# Substitutions in a nanobody against a single-stranded DNA-binding protein

The target is a single-stranded DNA-binding protein from Pseudomonadota.

Target sequence: MQFVRLGEFFAAARITGPTHNLLQIRLGGPLDGFPICERLAGTGECRHKPLNEDQLVQHVLRGVAEANQHLGSAYVVSHIRYVENDTPPEKAYGFMAMRIVEHYHNGGAFESGLSTEQDG

Starting nanobody, numbered sequentially along the chain: EVQLVESGGGLVQPGGSLRLSCAASGFTISDYAMAWFRQAPGKEREFVAESYKDGFTFYGASVVGRFTMSRDDSKNTVYLQMNSLRAEDTAVYYCAAKEDEEDFGNYDYWGQGTLVTVSS

Structure prediction before any mutation:
């Protein structure tokens, strides 16, 4: 899993064989606590139906809550970005969110841009 | 038949050290996320550490900097080195395994536990 910083967003990318998942989150304390979601268009061959946004958000929020419980922290997600036709199921995004928060909390490095797809 | 067997628990003074072992049989630990949890009397089960399939290891806030998790694939065994032990570390320690890392909070296999008591 690759950790990338994209402006104000902290991202995880999981690209392994047939699997493609990209999650971007902005950490912060929103006034009302509701994350703002943005679906990103697919950039390649689309073999998957659009992800269910409501389920994806619920999984992301549960993943952040799990990380907070492990870490004794109180991170809040203000924004979520994801690629609409990435690999199902939506529960993958809960795991990815948990990993982003754990990596961020422990001072892990976030690269300054996505790697090219020539990893191999 | 799958088994996880913890060992190495015991009585130790504050500031002391213990090393726990979890021997796995019936599956190969390299295909699994491996975790340590603990449960003190009257408390909810608490996350201690997890080693993901990609080699990342994360620790709970109460133990980070004091505990180290490791694997020995040749012995199909995971370890928890516990240093600078405190009274609040008193608990039954459980080893757990899951194949699907995306199903956080749901572990396929659990050990029977080993008791650690930190007392003067």
């Amino acid at each position: 899993m690759q950790f990338v910083r994209l402006g104000e967003f902290f991202a995880a990318a999981r690209i392994t064989g047939p699997t493609h998942n990209l999650l971007q989150i902005r950490l912060g304390g929103p006034l009302d606590g509701f994350p703002i979601c943005e679906r990103l268009a697919g950039t390649g061959e689309c073999r998957h139906k659009p992800l269910n946004e409501d389920q994806l958000v619920q999984h992301v929020l549960r993943g952040v809550a799990e990380a907070n419980q492990h870490l004794g922290s109180a991170y809040v997600v203000s924004h979520i970005r994801y690629v609409e036709n990435d690999t199902p199921p939506e529960k993958a995004y809960g795991f990815m969110a948990m990993r982003i928060v754990e990596h961020y909390h422990n001072g892990g490095a976030f690269e300054s841009g996505l790697s090219t797809e020539q990893d191999g | 038949e799958v088994q996880l067997v913890e060992s190495g628990g015991g009585l130790v003074q504050p500031g002391g050290s213990l090393r726990l072992s979890c021997a796995a049989s019936g599956f190969t630990i390299s295909d699994y996320a491996m975790a340590w949890f603990r449960q003190a009397p009257g408390k909810e089960r608490e996350f201690v550490a997890e080693s993901y399939k990609d080699g990342f290891t994360f620790y709970g806030a109460s133990v980070v900097g004091r505990f180290t998790m490791s694997r020995d694939d040749s012995k199909n065994t995971v370890y928890l080195q516990m240093n600078s032990l405190r009274a609040e570390d008193t608990a039954v320690y459980y080893c757990a395994a899951k194949e699907d890392e995306e199903d956080f909070g749901n572990y396929d296999y659990w050990g029977q536990g080993t008791l650690v008591t930190v007392s003067s």

Every binding outcome here is judged from a predicted structure, so structures and outcomes alike are computed rather than measured.

## Round 1: E101->D

Modelled in complex with the target, the E101->D variant appears to be a weaker binder. In the starting design, E101 of CDR3 lies against target F95. Aspartate keeps the charge but is one methylene shorter, so the loss may come from reduced reach toward that ring. The variant has no reliable pose in which to check this, and the starting design remains the template.

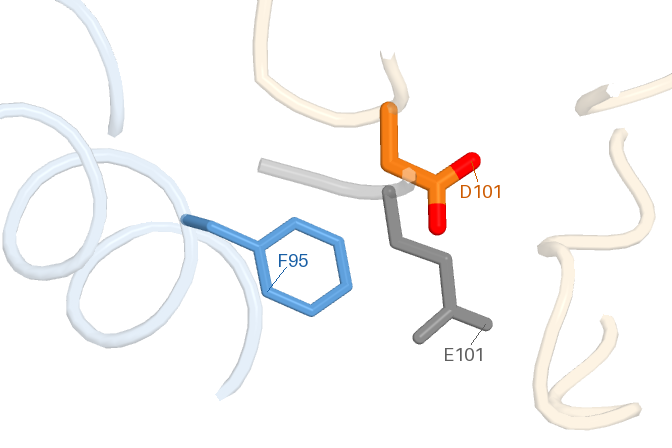
E101->D beside target F95, with the old side chain in gray, the new one in orange and the target in blue. Only one of the repeated predictions is pictured each time, with dashes for its possible hydrogen bonds; the discussion ignores those that don't recur across predictions.

## Round 2: Y52->T

Against the template, Y52->T is predicted to bind more weakly. Y52 in CDR2 rests on target F95, M98 and R99 and hydrogen bonds to target E102. Threonine also has a hydroxyl, but is probably too short to cover that helical surface and reach the glutamate. The variant cannot be placed with confidence, and Y52 stays.

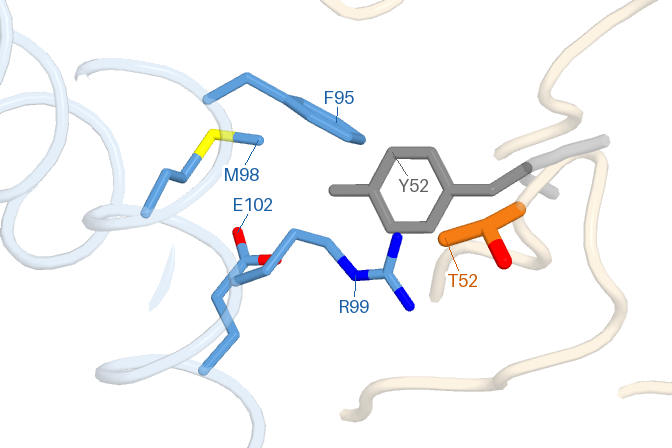
Y52->T with target F95, M98, R99 and E102.

## Round 3: F56->I

The binder is changed by F56->I, and predicted binding improves. The phenylalanine in CDR2 sits against target R99 and H103, whereas isoleucine only grazes R99. Less contact does not explain a gain, though the result suggests that this polar patch has no need of an aromatic partner. I56 joins the template.

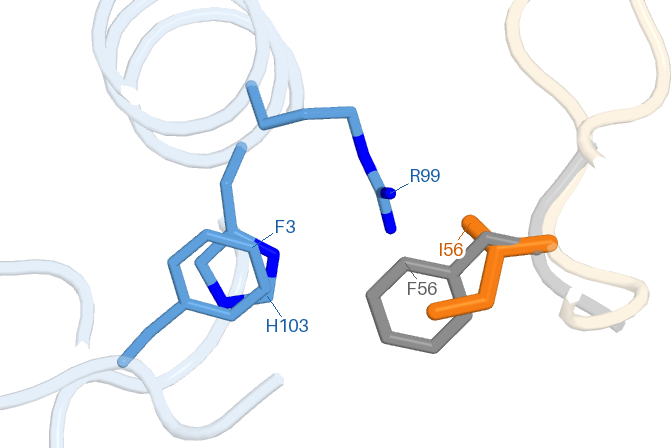
F56->I with target F3, R99 and H103.

## Round 4: D54->S, Y59->K and E102->F

For this binder, combining D54->S, Y59->K and E102->F is expected to hinder binding severely. In the template's CDR2, D54 forms a salt bridge with target R99 and Y59 brushes target L71. Binder E102, in CDR3, pairs with target R14 and lies against K91, A92 and F95.

Removing two acids and adding a lysine plausibly makes a poor match for those basic target residues. No dependable pose emerges, however, and no single substitution can be blamed. All three are dropped.

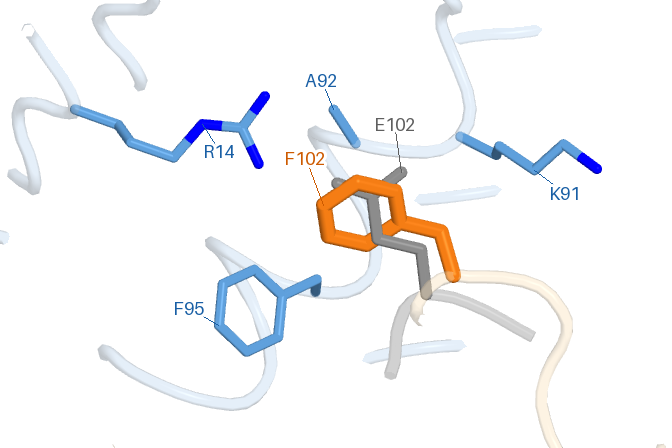
Binder E102->F with target R14, K91, A92 and F95.

## Round 5: Y52->N

The computed verdict on Y52->N is a greatly impaired binder. Asparagine can form hydrogen bonds, but it has neither tyrosine's reach toward target E102 nor a ring to lay over F95, M98 and R99. That explanation is an inference, since the variant's position on the target is uncertain. The template is unchanged.

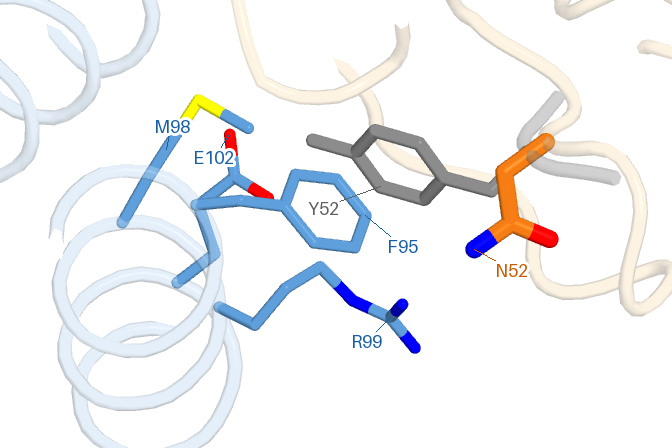
Y52->N laid onto the earlier design's pose, with target F95, M98, R99 and E102.

## Round 6: F58->Y

In the modelled complex, the F58->Y variant looks like a stronger binder. F58 in CDR2 contacts target E102 and N106. Tyrosine keeps these contacts, extends its packing to target R99 and H103, and hydrogen bonds to H103. Nearby, binder Y52 now packs against target E102, and the backbone of binder Y59 hydrogen bonds to target N106.

The added hydroxyl seems to suit this polar stretch of helix and may help seat the neighboring residues. Y58 is carried forward alongside I56.

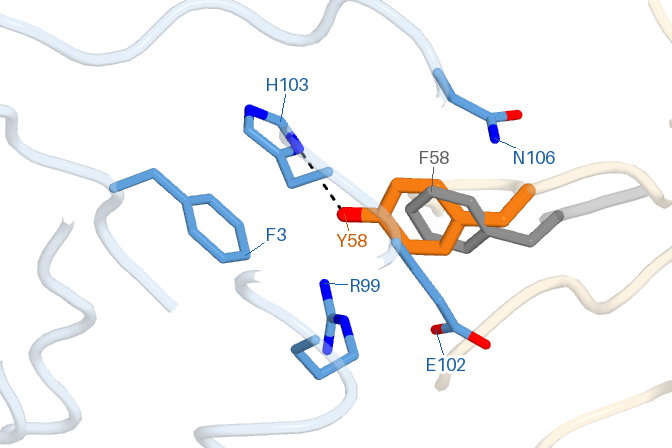
F58->Y with target R99, E102, H103 and N106.

## Round 7: Y58->R

Compared with the template, Y58->R comes out weaker in predicted binding. Arginine forms a salt bridge with target E102, hydrogen bonds to H70 and lies against M98, but gives up tyrosine's contacts with R99, H103 and N106. Binder A61 gains a backbone-to-backbone hydrogen bond with target H70, while the Y52 and Y59 contacts gained in round 6 disappear.

The new charge pair apparently does not make up for what is lost around target H103 and N106. Y58 stays.

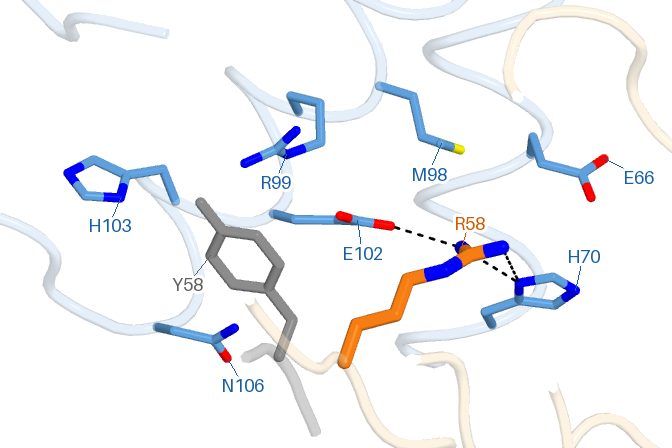
Y58->R with target H70, M98, R99, E102, H103 and N106.

## Round 8: Y58->W

The binder takes Y58->W, and a large drop in predicted binding follows. Tryptophan still lies against target E102, H103 and N106, but it loses R99 and hydrogen bonds to E102 instead of H103. The bond from binder Y59's backbone to target N106 also goes.

The bulkier ring may seat this part of CDR2 poorly, although the contacts do not fully account for so large a drop. The template keeps Y58.

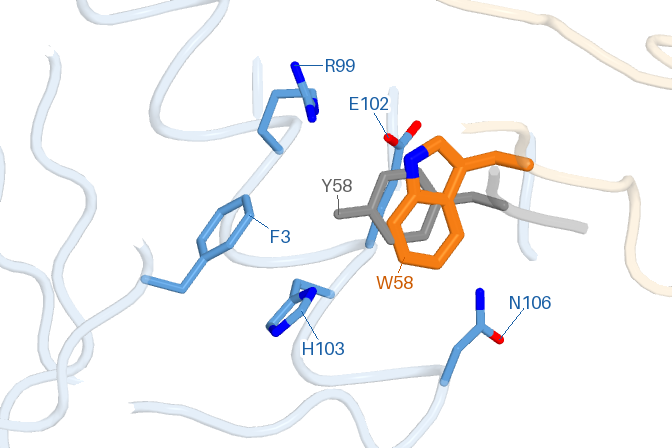
Y58->W with target R99, E102, H103 and N106.

## Round 9: E102->Q

For this binder, E102->Q is predicted to be about neutral. Glutamine preserves the CDR3 packing against target K91, A92 and F95 but loses the salt bridge to R14. That charge pair therefore seems to add little, as is common for salt bridges at a protein surface. With no clear gain, the template keeps its glutamate.

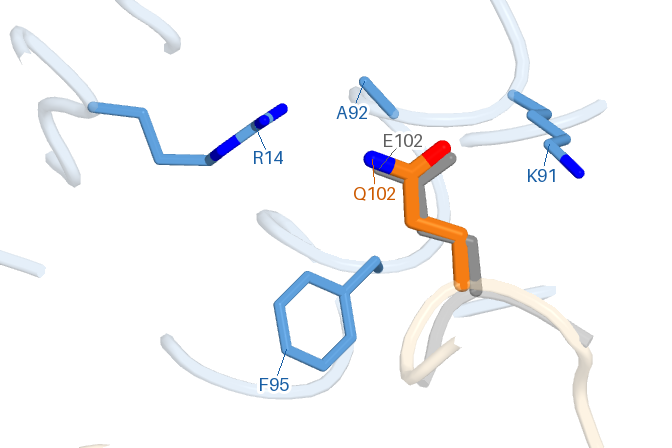
Binder E102->Q with target R14, K91, A92 and F95.

## Round 10: Y52->H

For Y52->H, the predicted verdict is a much poorer binder. In this template, Y52 packs against target F95, M98, R99 and E102 and hydrogen bonds to that glutamate. Histidine is aromatic, but its smaller, more polar ring probably covers the patch less well. No trustworthy pose is found, and Y52 is retained.

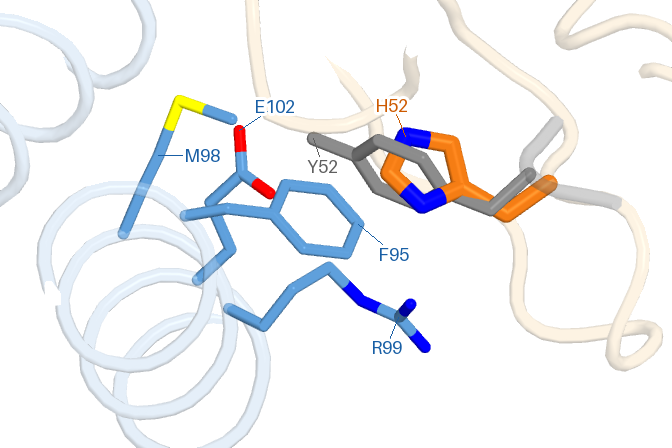
Y52->H laid onto the earlier design's pose, with target F95, M98, R99 and E102.

## Round 11: F104->M

Modelled with the target, the F104->M variant seems to bind about as well as the template. F104 in CDR3 lies across target R62, G63, E66, G94, F95 and M98, where the helical glycines probably leave room for a large side chain. Methionine keeps R62, G63, G94 and M98 but no longer packs against E66 or F95. Meanwhile, the backbone of binder G105 gains a hydrogen bond to target E66.

A flexible hydrophobic chain can apparently stand in for the ring, perhaps helped by that new bond. The template keeps F104.

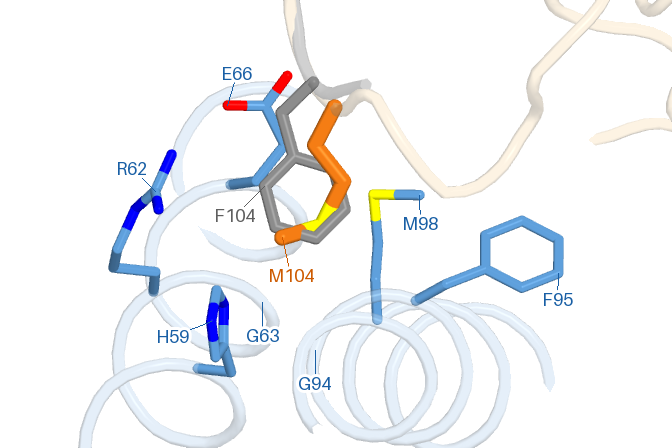
F104->M with target R62, G63, E66, G94, F95 and M98.

## Round 12: Y52->D

Set against the template, Y52->D is far weaker in computed binding. Aspartate removes the ring that covers target F95 and M98, and it would bring a negative charge toward target E102, tyrosine's hydrogen-bond partner. Either could matter, but the variant has no convincing pose to show which. It is discarded.

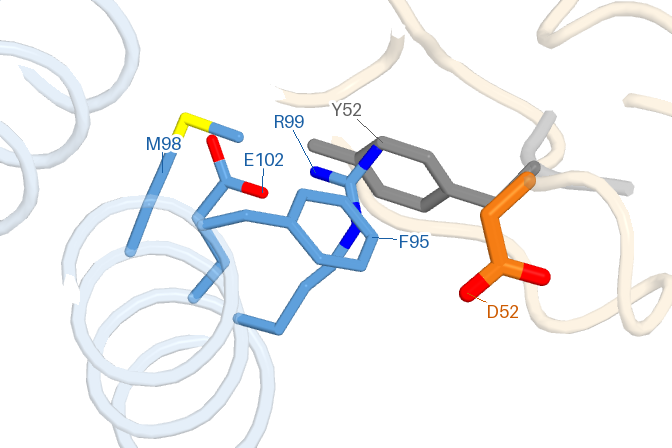
Y52->D with target F95, M98, R99 and E102.

## Round 13: E50->D, Y52->R and D100->F

The binder is changed by E50->D, Y52->R and D100->F, and predicted binding falls steeply. E50 in CDR2 has no consistent target contact in the template. Arginine at 52 replaces the ring on target F95 and M98 with a positive charge near R99, while phenylalanine at 100 removes CDR3's salt bridge to target K91.

The complex cannot be modelled reliably. Earlier rounds suggest that losing Y52 could be enough, so little can be inferred about the other two substitutions. None is kept.

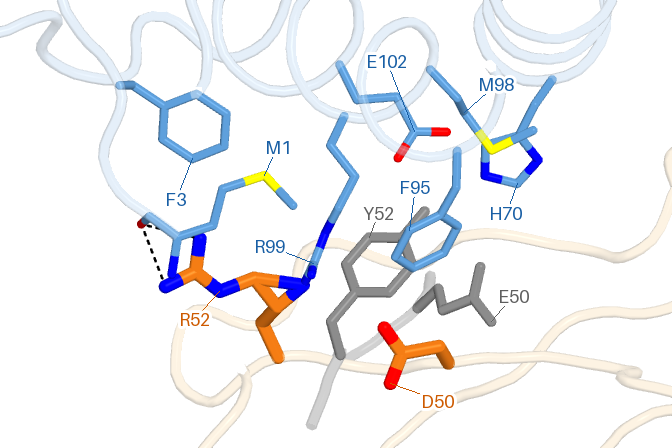
Y52->R and E50->D with target H70, F95, M98, R99 and E102.

## Round 14: I56->E, Y58->S and E102->S

For this binder, I56->E, Y58->S and E102->S together are predicted to help binding. I56 only skims target F3, R99 and H103, whereas E56 forms a salt bridge with R99 and a hydrogen bond to H103. S58 gives up tyrosine's packing and its bond to target H103, and instead hydrogen bonds to target E102. In CDR3, S102 retains contact only with target K91.

Binder A61 gains the backbone hydrogen bond to target H70, while Y52's packing on target E102 and Y59's bond to target N106 are lost. One reading is that E56 takes over R99 and H103, making a large residue at 58 unnecessary. The gain can only be credited to the combination, which becomes the template.

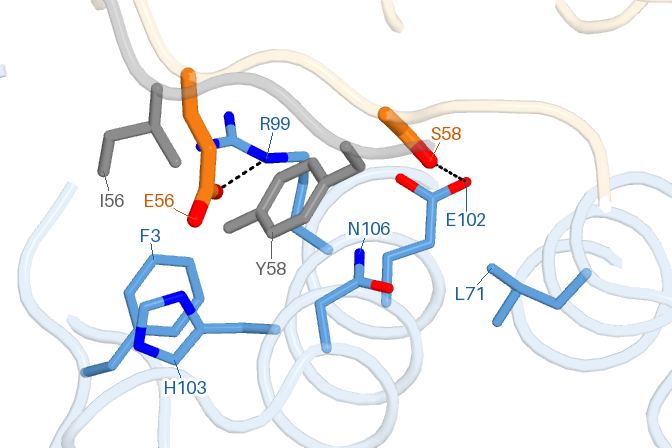
Y58->S and I56->E with target R99, E102, H103 and N106.

## Round 15: D54->E, S58->F and S102->D

The computed verdict on D54->E, S58->F and S102->D is a severely impaired binder. The longer acid at 54 leaves target R99 and instead lies against M1, hydrogen bonding to its backbone. F58 contacts target E102 and N106 but lacks serine's hydrogen bond. D102 keeps target K91, adds A92 and restores the salt bridge to R14.

The lost polar contacts in CDR2 may outweigh the additions, which would fit the small role of target R14 in round 9. The individual effects cannot be separated, and the template stands.

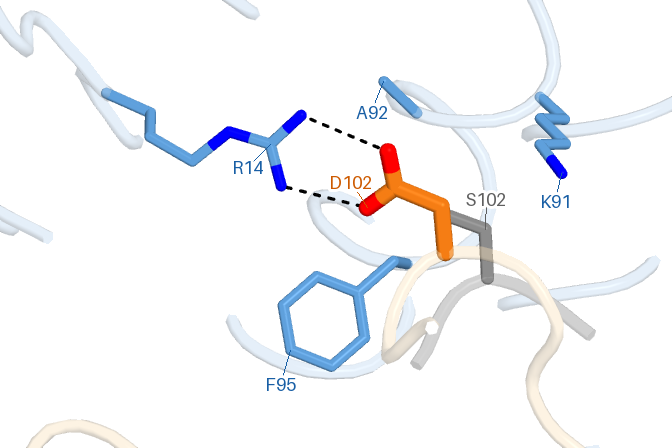
S102->D with target R14, K91, A92 and F95.

## Round 16: Y52->H

Modelled on the current template, the Y52->H variant appears to be a weaker binder. Unlike in round 10, it has a usable pose: histidine contacts target F95 and R99 and keeps the hydrogen bond to target E102, but loses M98. This suggests that the hydrogen bond alone is not enough and that tyrosine's broader packing matters. Y52 stays.

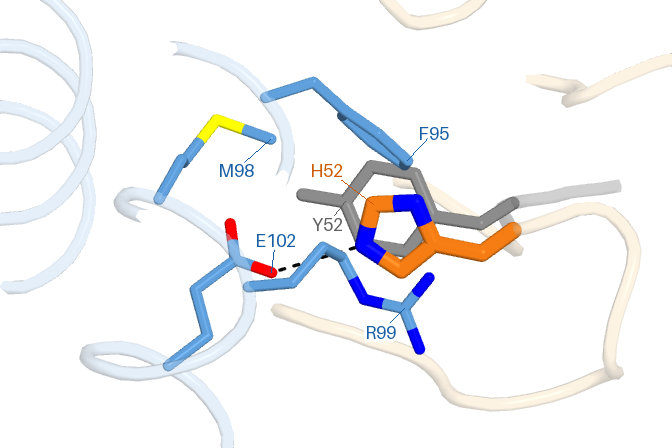
Y52->H with target F95, M98, R99 and E102.

## The resulting design

The best design comes from round 14 and differs from the start by F56->E, F58->S and E102->S. It is predicted to bind far better than the starting nanobody, and its interface is modelled with confidence.

Final sequence: EVQLVESGGGLVQPGGSLRLSCAASGFTISDYAMAWFRQAPGKEREFVAESYKDGETSYGASVVGRFTMSRDDSKNTVYLQMNSLRAEDTAVYYCAAKEDESDFGNYDYWGQGTLVTVSS

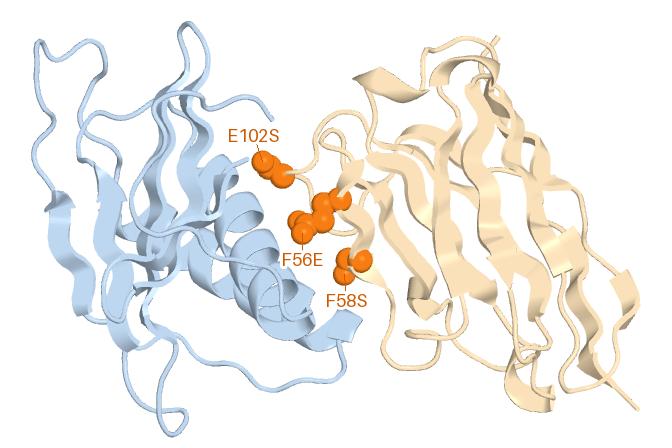
The whole final complex, with the target in pale blue, the binder in pale orange and the side chains that differ from the start as orange spheres.

## What this target wants from a binder

The predictions most clearly favor tyrosine at binder position 52, covering target F95, M98 and R99 while hydrogen bonding to target E102. Around it they favor acids facing basic target residues, with D54 and E56 at R99 and D100 at K91, although those acids are only tested in combined changes. Position 58 does best with a hydroxyl: tyrosine alongside I56, or serine alongside E56 and S102.

In CDR3, the models favor glutamate over aspartate at 101, next to target F95. They accept phenylalanine or methionine at 104, over target G63 and G94, and binder position 102 does not need a charge. Framework F47 and the backbone of A61 complete the interface at target H70.

The predictions argue against replacing Y52, shortening E101, or putting arginine or tryptophan at 58. Combinations that disturb D54 or D100 also fare badly. An added salt bridge does not ensure better predicted binding, so weigh it against the contacts it displaces.